A proline set into a helix, just after a tyrosine, marked the site where a nanobody met its target, a fungal ribosomal protein/NADH dehydrogenase domain-containing protein.

Target sequence: MSTKYAFNKGLREVRFLFCQSSEQSAAVRSFITRAYPTMKRNNPSIPILIREAAGTQPKIYARYERGTEKSHSLEGLTDKQIEDTVTGLVQ

Starting nanobody: QLQLVESGGGLVQAGGSLRLSCTASGSILDAGWFRQGPGKEREFVAYISLSGTTTYYADSVKGRFTISRDNAKNTLYLQMNSLKSEDTAVYYCAALGRRGGNLYLVWGKGTRVTVSS

A model of the two together, with the target as the first chain:
């Protein structure tokens, strides 16, 4: 069983926000397409929401226990940089 | 409900080629191929954007496999060249579908590829 994308126990929800068709969000869509299956398999009880938002910069939100929420822009990042950013938020 | 059906799997000699197809029952967005070899977890193989202009490949297949799509036919392809025994797996297509303001990942049932040495 893989430990990749093993989420922090206090993590309650992850949301990705991006434009479904823009070139500015292509790296986010690439990351999601390749990584979501593993993220969901290894964390079946944590919602991973993929939201379309026309005309906005790509972003990730992480909601933790006790109401804490963090976010990070994904604009301008490569697929690899997005993976590093997501890992830092969800571990 | 969006459905994906793979075809084109089979038995092929090492060094040979095979082309997989995946037909969707409706419009799909970004898509990709995954595979699961004997005793292994499902792993990423290739990704293609909706427009077809952006692709990514797993290192193990780079230079040998080519992903493409025909959006008029809602069809995704994987051209597999220079096949090795390590490429033996069930191959799955996956695609992002849209429902309202949310996207969701849909899977096919898989097609078996066996590479004999």
């Amino acid at each position: 069983m893989s430990t990749k994308y093993a989420f922090n126990k206090g993590l309650r929800e992850v949301r990705f926000l991006f434009c479904q068709s823009s070139e500015q969000s292509a790296a986010v869509r690439s990351f999601i397409t390749r990584a979501y299956p593993t993220m969901k398999r290894n964390n079946p009880s944590i919602p991973i929401l993929i939201r379309e938002a026309a005309g906005t910069q790509p972003k990730i939100y992480a909601r933790y226990e006790r109401g804490t929420e963090k976010s990070h822009s994904l604009e301008g990042l490569t697929d690899k940089q997005i993976e590093d950013t997501v890992t830092g938020l969800v571990q | 409900q969006l459905q994906l059906v793979e075809s084109g799997g089979g038995l092929v000699q090492a060094g040979g080629s095979l082309r997989l197809s995946c037909t969707a029952s409706g419009s799909i967005l970004d898509a990709g191929w995954f595979r699961q070899g004997p005793g292994k977890e499902r792993e990423f193989v290739a990704y293609i954007s909706l427009s077809g202009t952006t692709t990514y490949y797993a290192d193990s297949v780079k230079g040998r496999f080519t992903i493409s799509r025909d959006n008029a036919k809602n069809t995704l392809y994987l051209q597999m060249n220079s096949l090795k025994s390590e490429d033996t797996a069930v191959y799955y297509c996956a695609a992002l579908g849209r429902r309202g303001g949310n996207l969701y990942l849909v899977w096919g049932k898989g097609t078996r590829v066996t590479v004999s040495s």

Nothing was tested at the bench, so all structures and effects on binding are a model's predictions. Residues are numbered sequentially along each chain, not by an antibody scheme.

At the start, the proline, target P37, lay against binder F34, L105 and W107. Along the same helical stretch, binder Y47 covered target S30 and T33, and binder D30 formed a salt bridge with target R29. On a neighbouring strand, target I50 and E52 made backbone hydrogen bonds with binder L103 and G101, respectively.

The first candidate, D30S+Y47K, replaced the aspartate paired with target R29 and the tyrosine over target S30 and T33. It ranked far worse than the start. The nanobody could no longer be placed reliably, perhaps because losing an acid and gaining a lysine suited this arginine-bearing surface poorly.

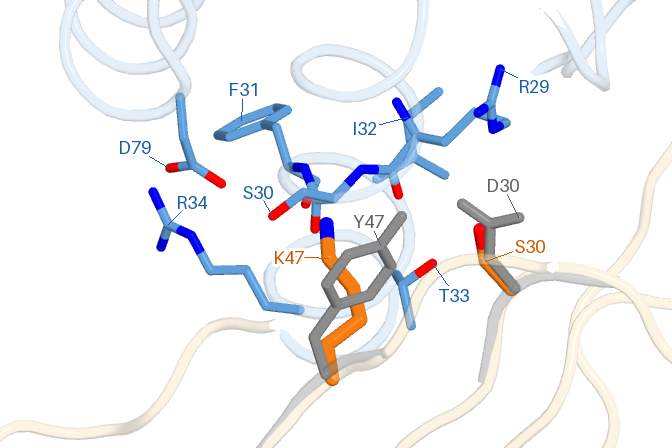
D30S+Y47K laid onto the earlier pose, with old side chains in gray, new ones in orange and target residues, including R29, S30 and T33, in blue. Throughout, dashed lines are the polar contacts of just the one model drawn; the text counts only contacts that most of the models share.

Y47H+Y56P+L103E altered the same tyrosine, another against target S30 and D79, and the leucine touching target F18, Q20 and I50. Predicted binding was weaker than for the start, and no dependable pose emerged. A charge beside hydrophobic residues or a proline constraining the backbone could each have contributed.

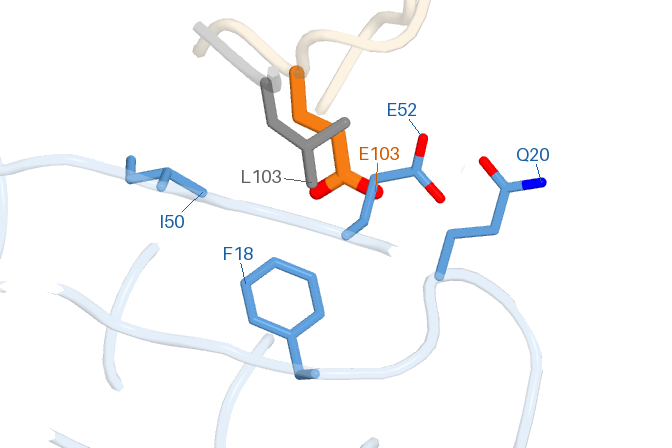
L103E beside target F18, Q20, I50 and E52.

L105F exchanged the leucine resting on target Y36 and P37 for an aromatic residue. This candidate ranked better and became the best design so far. The phenylalanine kept both contacts and also reached target T33, suggesting that a larger nonpolar side chain covered the helix more fully.

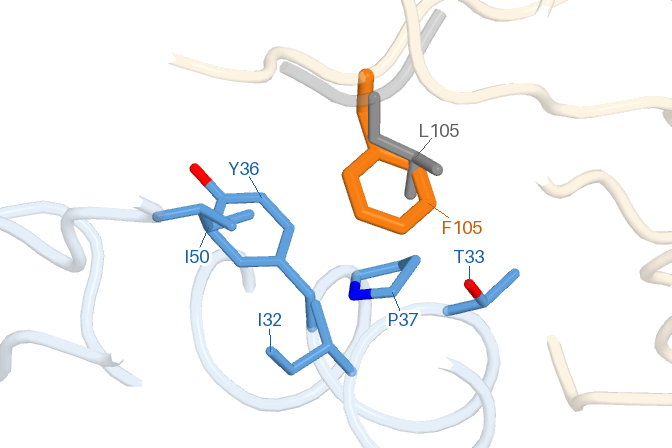
L105F with target I32, T33, Y36 and P37.

Next, D30N+G100F+L103V changed the partner of target R29, a glycine that grazed target E52, and the leucine now against target F18, I50 and E52. Predicted binding was much weaker than with L105F alone. With no trustworthy pose, the cause stayed open: the lost charge, the added bulk and the shorter, branched valine were all plausible.

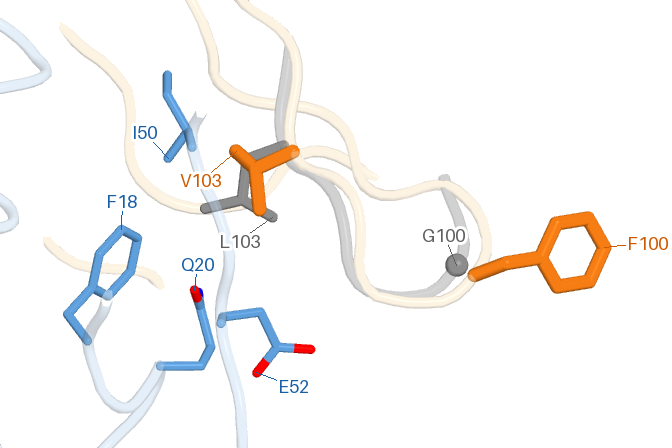
G100F and L103V near target F18, Q20, I50 and E52.

Y56M+L103F replaced a tyrosine then lying on target R34, together with that same leucine on the strand. Predicted binding was stronger, and both swaps were carried forward with L105F. Binder M56 met target D79, while F103 kept the backbone bond and added target Q20 and R51 to the leucine's contacts. Binder L96 also settled against target I32. Broader packing may have helped, though neither swap could be credited alone.

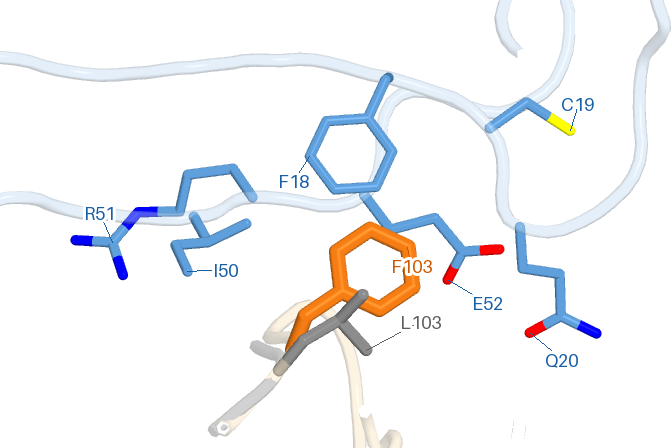
L103F among target F18, Q20, I50, R51 and E52.

In L96Y+G101Q, the swaps fell on the leucine touching target I32 and the glycine bonded to the backbone of target E52. The pair ranked worse than the best design so far. Binder Q101 preserved the backbone bond, but Y96 only brushed target R29 and T33, and binder N102 lost its hydrogen bond to target R51. The tyrosine may have been unable to settle where the leucine had sat.

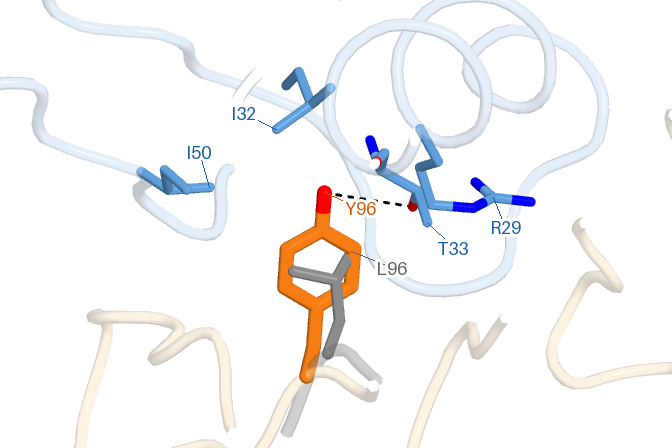
L96Y with target R29, I32, T33 and I50.

F105D put an acid in place of the ring covering target T33, Y36 and P37. Predicted binding became far weaker, and the model found no convincing arrangement of the complex. Aspartate probably gave up nonpolar packing while bringing a charge that was costly to bury.

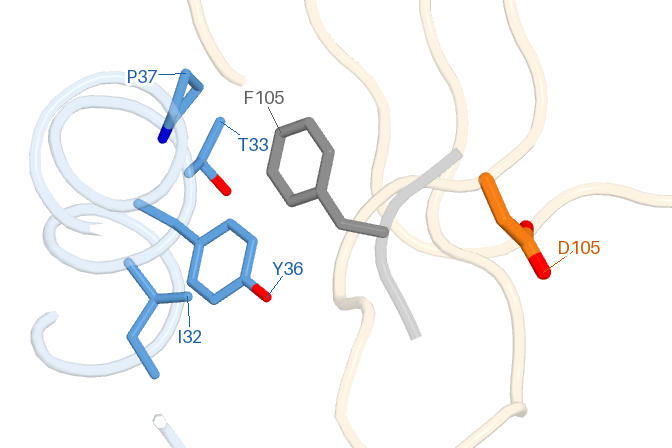
F105D beside target T33, Y36 and P37.

Y47V+G100V+F105S changed that ring again, along with the tyrosine on target S30 and T33 and the glycine at the edge of target E52. It ranked far worse. Binder S105 hydrogen-bonded to the backbone of target I32 and T33, but V47 scarcely reached target S30 and V100 found no lasting partner. The nanobody shifted, separating binder F34 from target P37 and binder F44 from target R34. New hydrogen bonds apparently could not repay the lost packing.

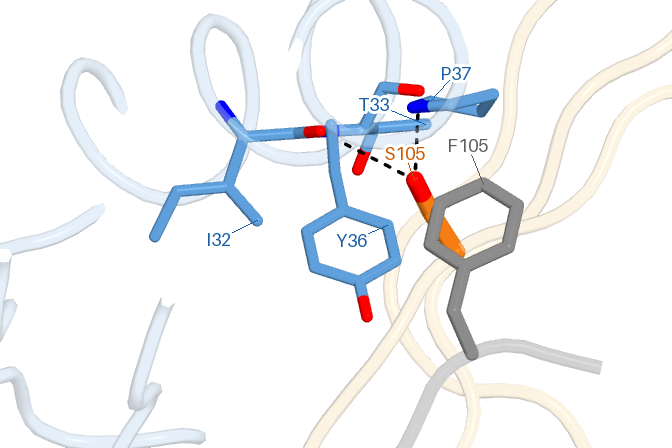
F105S with target I32, T33, Y36 and P37.

F105M offered a flexible side chain to the phenylalanine's partners, target T33, Y36 and P37. Predicted binding was essentially unchanged, and phenylalanine was retained. Methionine touched the same residues, although binder L96 slipped off target I32. The position thus seemed to need nonpolar reach more than an aromatic ring.

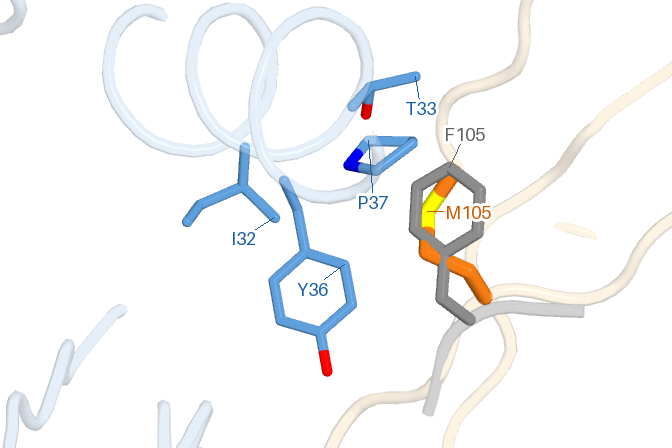
F105M near target T33, Y36 and P37.

Y47H, now on its own, replaced the tyrosine lying across target S30 and T33. The candidate ranked worse. Histidine kept both contacts, so these did not explain the result. Its smaller, more polar ring may have packed less well, and elsewhere the hydrogen bond from binder N102 to target R51 disappeared.

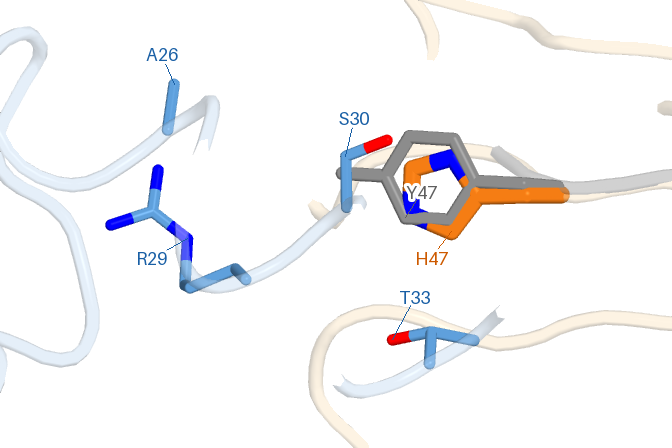
Y47H with target A26, R29, S30 and T33.

M56Y+F103L+F105A changed the methionine at target D79, the ring spread over target F18 and the I50 strand, and the ring on target T33, Y36 and P37. Predicted binding was far weaker, with no reliable pose. The first two swaps restored original residues, making this the starting design with alanine in place of L105. Since the start had a defined pose, the tiny side chain was the likely cause.

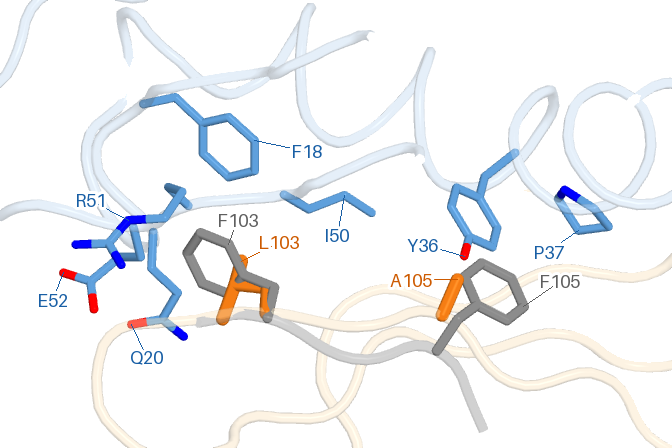
F103L and F105A with target F18, Y36, P37 and I50.

F103D replaced only the phenylalanine that touched target F18, Q20, I50, R51 and E52. It ranked far below the best design so far, and its placement was uncertain. A carboxylate here would probably face both a hydrophobic patch and repulsion from target E52, consistent with the earlier candidate containing L103E.

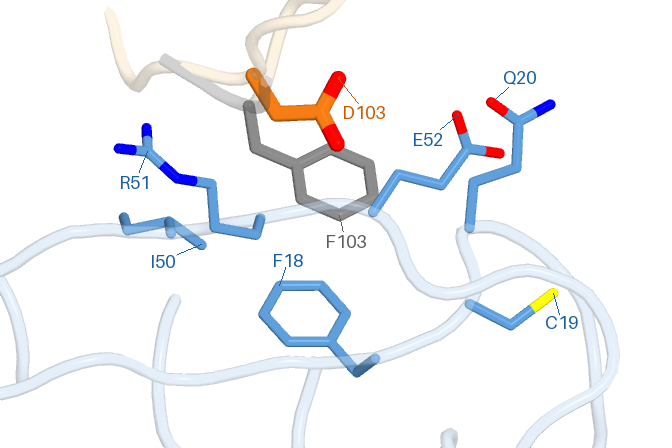
F103D laid onto the earlier pose, near target F18, Q20, I50 and E52.

A31S+F103L returned that phenylalanine to leucine and altered an alanine in glancing contact with target T33. The ranking stayed about level, so neither swap was kept. Binder S31 remained peripheral, and L103 held target F18 and I50 along with the backbone bond. Target Q20 traded a hydrogen bond with binder R98 for one with binder D30. The ring's extra contacts therefore looked dispensable, hinting that Y56M had mattered in the earlier gain.

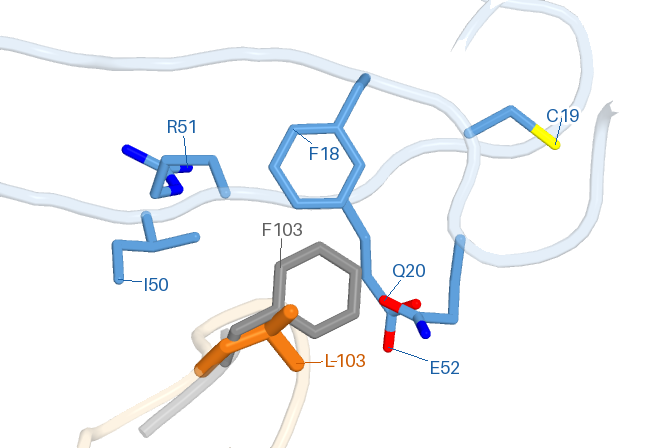
F103L beside target F18, Q20, I50, R51 and E52.

Y47S+M56Y swapped the tyrosine on target S30 and T33 and the methionine on target D79. The result was weaker predicted binding. Binder S47 touched only target T33, while the restored Y56 lay against target S30 and D79. Reduced cover of the helix would fit the other replacements of binder Y47, though losing the methionine may also have counted.

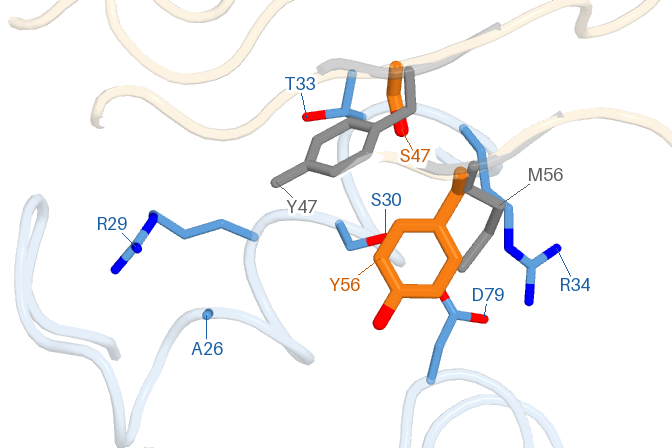
Y47S+M56Y with target S30, T33, R34 and D79.

L50R+L96F+F103L changed a leucine with no consistent target contact, the leucine on target I32, and the phenylalanine over the strand. It ranked better and took over as the best design so far. Binder R50 formed a salt bridge with target E52 and a hydrogen bond to the backbone of target Q20, despite lying near the positive target R29. Binder F96 spanned target I32, T33, Y36 and I50, and L103 kept its backbone bond.

Some contacts were given up, including those of binder L29 and R98 with target Q20 and of binder F105 with target T33. The gain probably came from the arginine, the new ring or both, since F103L had been part of a neutral pair. Phenylalanine may have fitted at binder position 96 where tyrosine had not because it has no hydroxyl to bury, although the accompanying swaps differed.

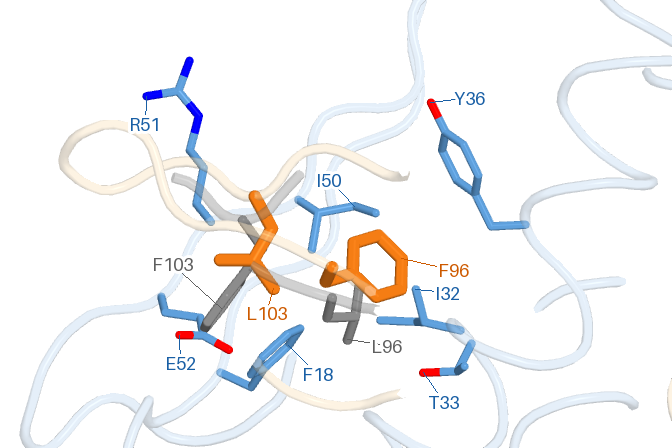
L96F and F103L among target F18, I32, T33, Y36 and I50.

R50S+L103I replaced the arginine linking target Q20 and E52 and the leucine on target I50 and E52. Predicted binding weakened. Binder S50 made only faint contact with target Q20, whereas I103 kept the leucine's contacts and added target F18. This pointed to the loss of the arginine's interactions, without excluding a cost from isoleucine's different branching.

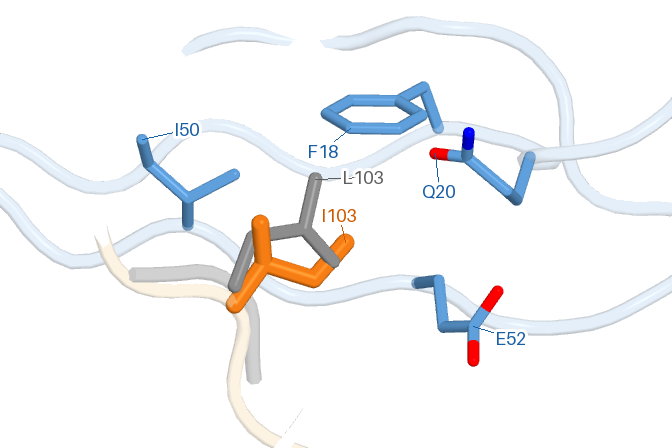
L103I with target F18, Q20, I50 and E52.

The best design overall was therefore L50R+Y56M+L96F+L105F, with binder position 103 back at its original leucine. It ranked far better than the start, and its interface was predicted with moderate confidence.

Final nanobody: QLQLVESGGGLVQAGGSLRLSCTASGSILDAGWFRQGPGKEREFVAYISRSGTTTMYADSVKGRFTISRDNAKNTLYLQMNSLKSEDTAVYYCAAFGRRGGNLYFVWGKGTRVTVSS

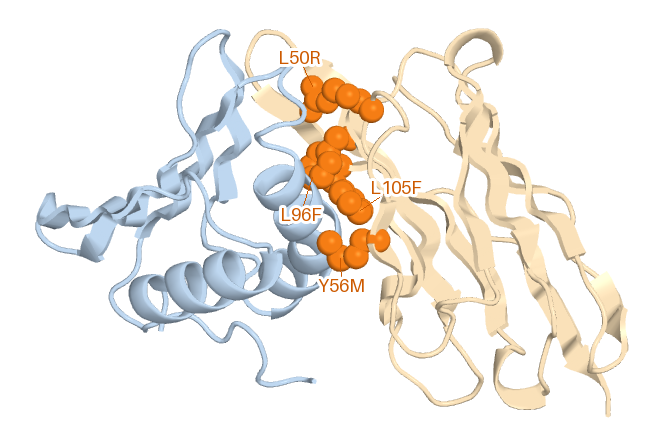
The final complex, with the target in pale blue, the binder in pale orange and the side chains from L50R+Y56M+L96F+L105F as orange spheres.

Against this target, the predictions favored generous nonpolar cover of the helical surface. The clearest case was binder position 105, where phenylalanine or methionine suited target Y36 and P37. Tyrosine was preferred at binder position 47, over target S30 and T33. Phenylalanine at binder position 96, bridging helix and strand, and methionine at 56, beside target D79, were supported only in combination with other swaps. At binder position 103, leucine or phenylalanine served, with the backbone bonded to target I50.

Around that core, the favored design matched the target's charges: binder D30 with target R29, binder E41 with target R41, and binder R50 and R98 with target E52. The predictions argued against an acid at binder position 103 or 105, a small side chain at 105, and replacing Y47. More tentatively, since the swaps came in groups, they also argued against removing the charge of binder D30 or R50.